Design review of a nanobody against an Allomuricauda Arm DNA-binding domain

The surface this nanobody covers on its target, an Arm DNA-binding domain-containing protein from Allomuricauda, spans parts of two helices, the end of a strand and the adjoining loops. It pairs an aromatic patch with a short acidic stretch. All structures and binding effects here are computed, and none is an experimental finding.

Target sequence: MQKNNRLTINFFTRKHKVQSENLIVYCRITIDGERTDFSINREIKANLWDNNRKRGKGFSSYVISLNKYLDQIYTGLHEAHRLMMAEEKVITPLSIKARFFGEDEGGKTLKQLIAYRNNLCKGIGAEGT

Starting nanobody: QVQLQESGGGLVQPGGSLRLSCAASGSVSNIYAVGWYRQAPGKQREPVAISLYIGLTRYAEPVKGRFTISRDNAQNKVYLQMNSLKPEDTAVYYCWLRLMSSLRRSWGQGTQVTVSS

Numbering runs sequentially along each chain, without an antibody scheme. Every mutation is in the binder, and each step is compared with the parent sequence, the best design so far.

The first step puts methionine in place of Ile50 and tyrosine in place of Gly55, both in CDR2. In silico, this should sharply lower affinity. Ile50 rests against target Phe101 and Glu103, while Gly55 grazes target Tyr69. The variant has no reliable placement on the target, so neither mutation can be singled out.

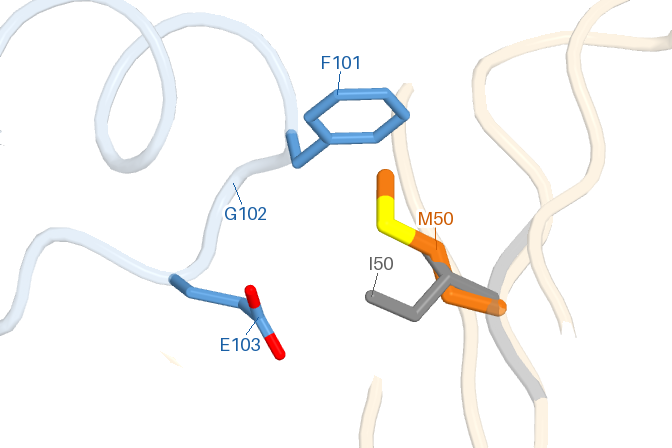
Methionine in place of Ile50, overlaid on the parent pose near target Phe101, Gly102 and Glu103, with the old side chain gray, the new one orange and target residues blue. Dashes in these pictures mark polar contacts in a single prediction; the text follows the consensus of the predictions, so the two can differ.

Serine in place of Gly55, with tyrosine in place of Arg58, is predicted to be very unfavorable for binding. Arg58, in CDR2, lies on target Phe101 near the similarly charged target Lys97. Tyrosine removes that repulsion but may be too bulky; with no dependable pose, this remains a guess.

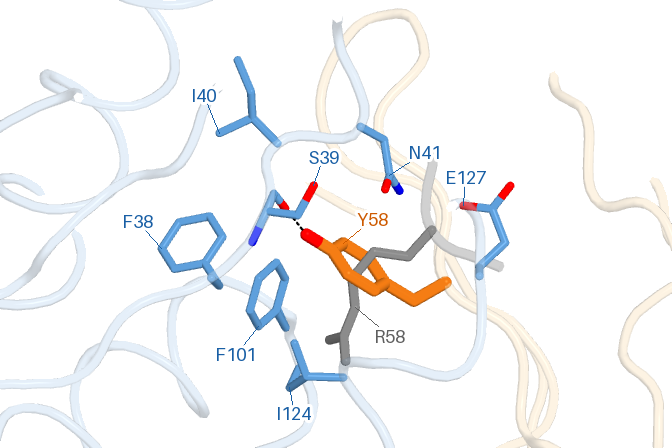
Tyrosine in place of Arg58, with target Phe38, Ser39, Ile40, Asn41 and Phe101.

What lysine in place of Leu56 and phenylalanine in place of Arg98 do, basically, is reduce predicted binding drastically. Leu56, in CDR2, nestles among target Phe38, Ile40, Tyr69, Phe100 and Phe101, a poor home for a charge. Arg98, in CDR3, hydrogen-bonds to the backbone of target Gly102 and Asp104, which a phenyl ring cannot do. Either could explain why no clear pose emerges.

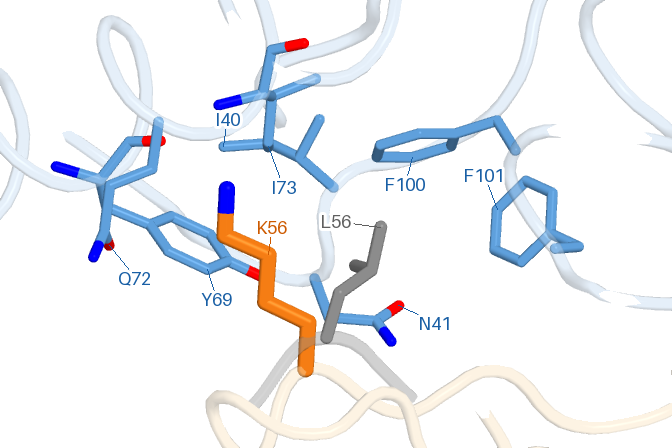
Lysine in place of Leu56, overlaid on the parent pose with target Ile40, Tyr69, Ile73, Phe100 and Phe101.

In silico, phenylalanine in place of Tyr32 and lysine in place of Arg58 should greatly weaken affinity. Tyr32, in CDR1, touches target Phe100 and Gly102 and hydrogen-bonds to the Phe100 backbone. Phenylalanine lacks its hydroxyl, and lysine keeps a positive charge near target Lys97. The placement becomes uncertain, leaving the cause unresolved.

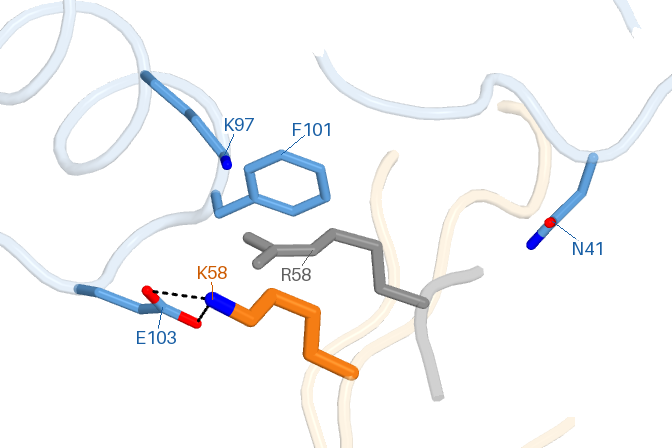
Lysine in place of Arg58, with target Asn41, Lys97, Phe101 and Glu103.

Histidine in place of Arg98, on its own, is strongly unfavorable for modelled binding, and no trustworthy complex results. The shorter, mostly neutral histidine probably cannot reach the target loop's backbone as arginine does.

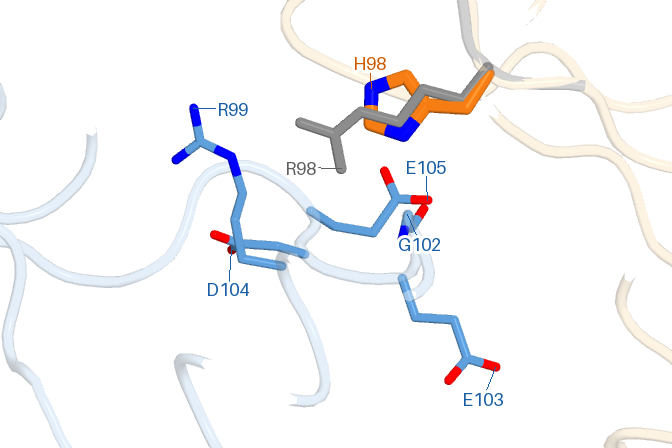
Histidine in place of Arg98, overlaid on the parent pose with target Arg99, Gly102, Glu103, Asp104 and Glu105.

Phenylalanine in place of Leu52, with tyrosine in place of Arg58, cuts expected binding severely. Leu52, in CDR2, sits against target Phe100 and Phe101. Two new rings may crowd that aromatic pair, though the pose is too uncertain to tell.

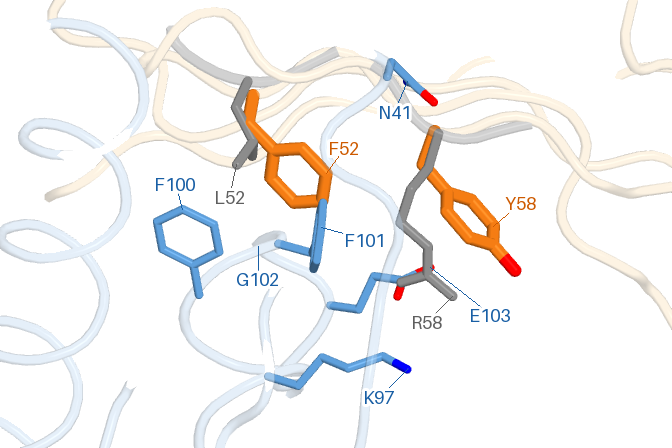
Tyrosine in place of Arg58 and phenylalanine in place of Leu52, overlaid on the parent pose with target Lys97, Phe100 and Phe101.

In silico, phenylalanine in place of Leu52 and serine in place of Ile54 should lower affinity steeply. Ile54, in CDR2, only brushes target Tyr69, Gln72, Ile73 and Phe100. Both variants with phenylalanine at 52 lack a credible pose, which casts suspicion on the ring without isolating it.

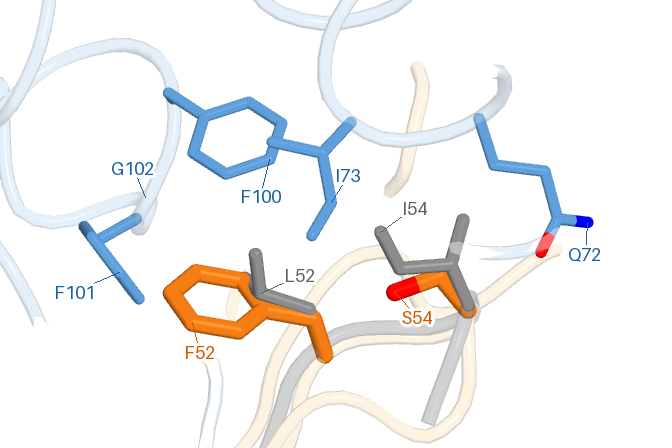
Phenylalanine in place of Leu52 and serine in place of Ile54, overlaid on the parent pose with target Gln72, Ile73, Phe100 and Phe101.

Leucine in place of Ala33, with methionine in place of Gly55, is predicted to be highly unfavorable. Ala33, in CDR1, skims target Phe101, and Gly55 skims target Tyr69. Such light contact need not mean spare room, and the added bulk may be why the model finds no convincing fit.

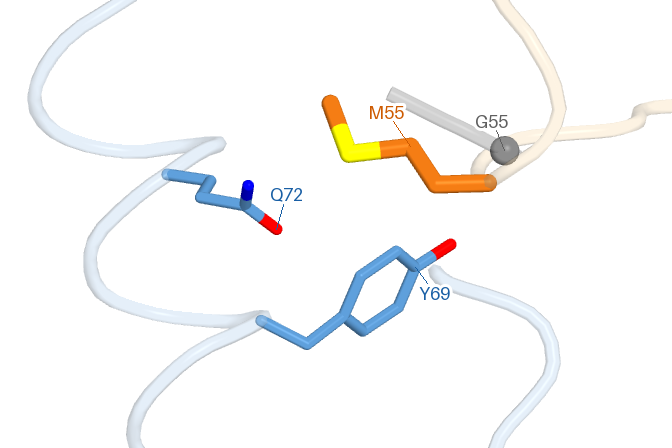
Methionine in place of Gly55, overlaid on the parent pose with target Tyr69 and Gln72.

What serine in place of Arg58 and lysine in place of Arg104 do is leave predicted binding about as it was. Serine still touches target Phe101, without the like charge beside target Lys97. Lysine, in CDR3, grazes target Glu105 as arginine does. The starting design remains the parent sequence.

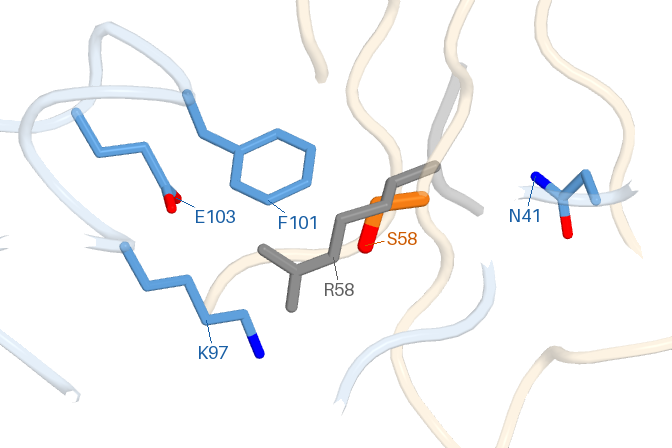
Serine in place of Arg58, with target Asn41, Lys97, Phe101 and Glu103.

In silico, asparagine in place of Leu52 and aspartate in place of Arg58 should raise affinity. Asparagine trades packing against target Phe100 for a hydrogen bond to its backbone, and aspartate turns the repulsion with target Lys97 into a salt bridge. Both still touch target Phe101, and binder Tyr53 and Ile54 now settle against Phe100. The credit cannot be divided, and both mutations enter the parent sequence.

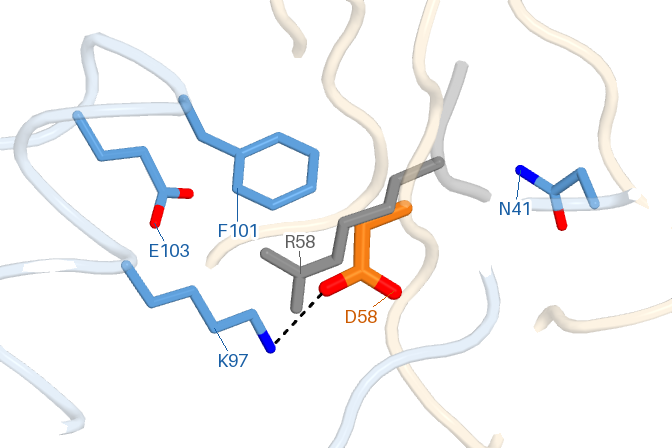
Aspartate in place of Arg58, with target Asn41, Lys97, Phe101 and Glu103.

Threonine in place of Leu103, in CDR3, is roughly neutral for modelled binding. Leucine only skirts target Asp104, and threonine makes no lasting contact, so little seems to be at stake. The mutation is not kept.

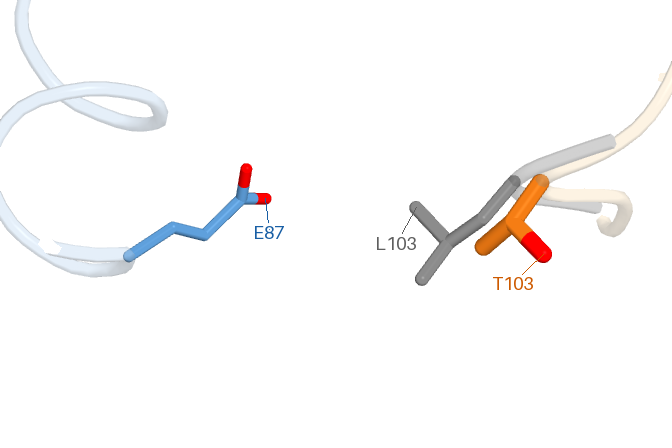
Threonine in place of Leu103, with target Glu87.

Glutamine in place of Asp58 leaves expected binding much the same. Contact with target Phe101 survives, while the salt bridge to target Lys97 goes, as does binder Arg98's hydrogen bond to the target Asp104 backbone. The bridge therefore appears dispensable. The parent sequence keeps aspartate.

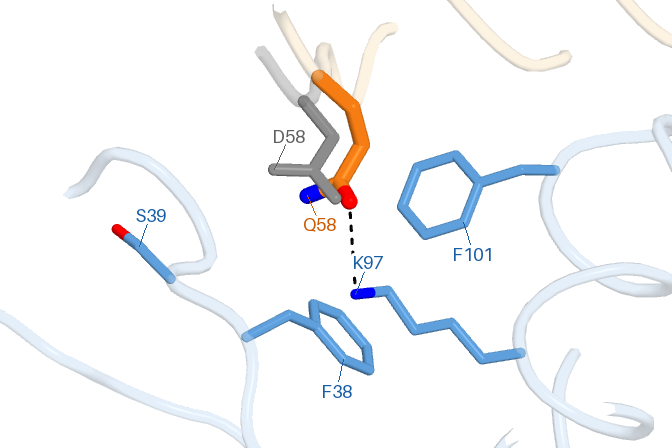
Glutamine in place of Asp58, with target Phe38, Ser39, Lys97 and Phe101.

In silico, threonine in place of Ile50 and glutamine in place of Tyr53 should lower affinity. Threonine retains the contacts with target Phe101 and Glu103 and adds a hydrogen bond to the latter, but glutamine gives up Tyr53's hold on target Phe100. Lost hydrophobic packing plausibly outweighs the new bond, and neither mutation is kept.

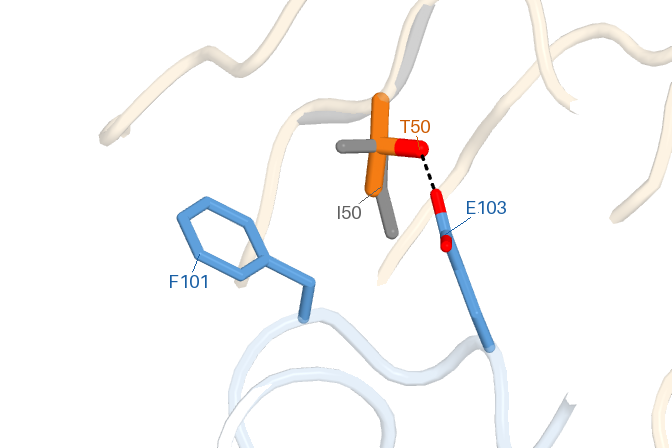
Threonine in place of Ile50, the old binder overlaid on the new pose, with target Phe101 and Glu103.

Serine in place of Gly55, alone, is predicted to be favorable and joins the parent sequence. Like glycine, it hardly meets target Tyr69, so its own contacts do not explain the gain. Binder Leu56 now also reaches target Ile73, suggesting a better-seated loop, although binder Arg98 loses its bond to the target Asp104 backbone. This points to tyrosine at 58 as the likelier problem in the second step, though that parent differs.

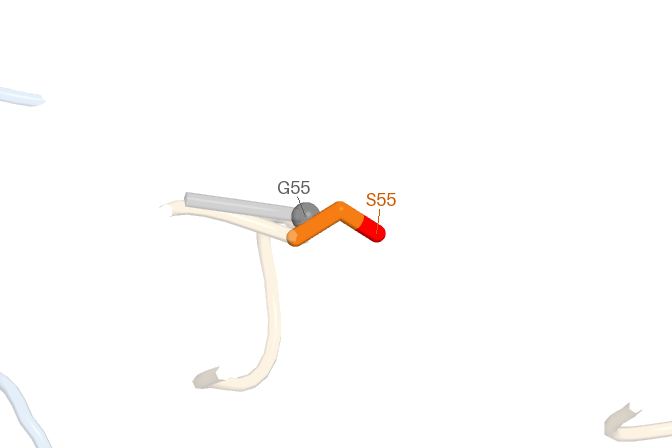
Serine in place of Gly55, with no target residue near enough to draw.

What alanine in place of Leu56 and histidine in place of Thr57 do, basically, is reduce computed binding sharply. Leu56 fills the target's hydrophobic pocket, and Thr57 hydrogen-bonds to target Asn41 through both backbone and side chain. Neither replacement keeps a stable contact. The binder shifts, pulling its Tyr32 and Tyr53 off target Phe100 and breaking its Ile54 backbone bond to target Tyr69, as if an anchor were gone.

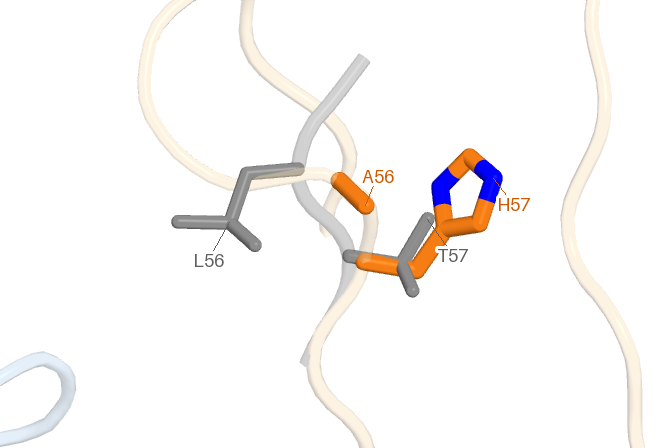
Alanine in place of Leu56 and histidine in place of Thr57, the old binder overlaid on the new pose, with no target residue near enough to draw.

In silico, methionine in place of Leu56 and leucine in place of Arg105 should weaken affinity. Methionine keeps most pocket contacts but loses target Tyr69, and binder Thr57 loses its backbone bond to target Asn41. Leucine, in CDR3, forfeits the salt bridge that Arg105 makes in this parent with target Glu103. Either mutation could be responsible, and neither is kept.

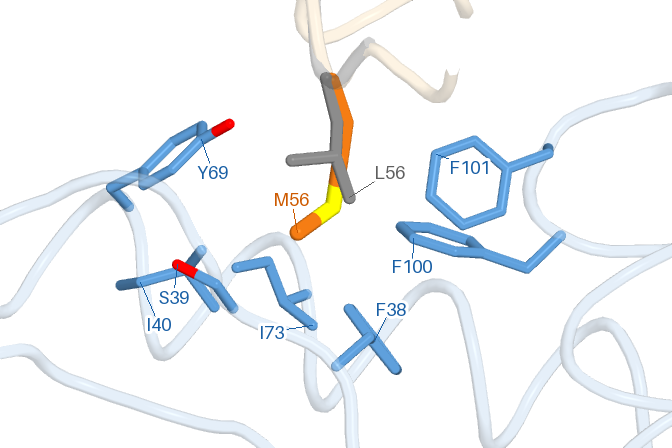
Methionine in place of Leu56, the old binder overlaid on the new pose, with target Phe38, Ile40, Tyr69, Ile73, Phe100 and Phe101.

Glutamine in place of Asp58, with threonine in place of Leu103, is favorable for predicted binding, and both are adopted. Glutamine exchanges the bridge to target Lys97 for a hydrogen bond to the target Ser39 backbone and stays on Phe101; threonine only grazes target Glu105. Binder Trp96 takes over from Tyr37 in packing against target Glu103, and binder Arg105 gains a backbone bond to Glu105. Binder Arg98 loses its bond to target Gly102 and nears target Arg99. Each mutation is neutral alone on the earlier parent, so the gain may depend on their combination or on Ser55.

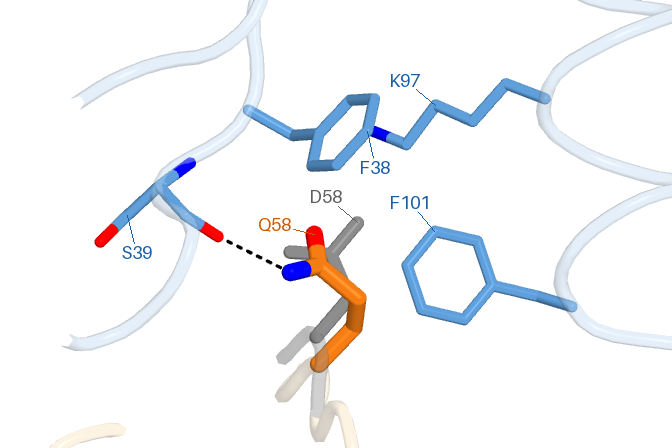
Glutamine in place of Asp58, with target Phe38, Ser39, Lys97 and Phe101.

This design, carrying Asn52, Ser55, Gln58 and Thr103, is the best overall. It is predicted to bind far better than the start, with a confidently modelled interface.

Final nanobody: QVQLQESGGGLVQPGGSLRLSCAASGSVSNIYAVGWYRQAPGKQREPVAISNYISLTQYAEPVKGRFTISRDNAQNKVYLQMNSLKPEDTAVYYCWLRLMSSTRRSWGQGTQVTVSS

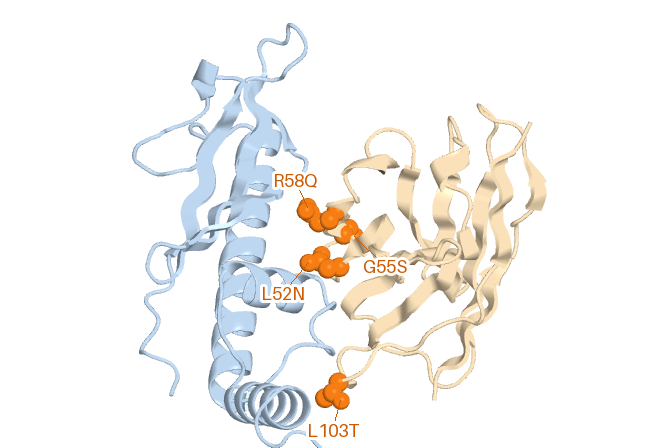
The final complex, with the target pale blue, the binder pale orange and side chains differing from the start as orange spheres.

The predictions favor a binder built around target Phe100 and Phe101. Leucine at binder position 56 fills the pocket they form with target Phe38, Ile40 and Ile73, while binder Tyr32, Ile50, Tyr53 and Ile54 cover the neighboring surface. Polar side chains do well where they meet target backbone, as binder Tyr32 and Asn52 do at Phe100 and binder Gln58 at Ser39, and binder Thr57 holds target Asn41. Position 58 needs no salt bridge, and a small serine suits 55. Along the acidic loop, the models favor keeping binder Tyr37 and Trp96 against target Glu103, with binder Arg98 and Arg105 pairing with target Asp104 and Glu105.

The clearest thing to avoid is replacing Arg98, since histidine alone is predicted to be very costly. Bulky residues at 52, 55 or 58, a Tyr32 without its hydroxyl and any replacement of Leu56 also accompany weaker predicted binding, though each is seen only alongside another mutation.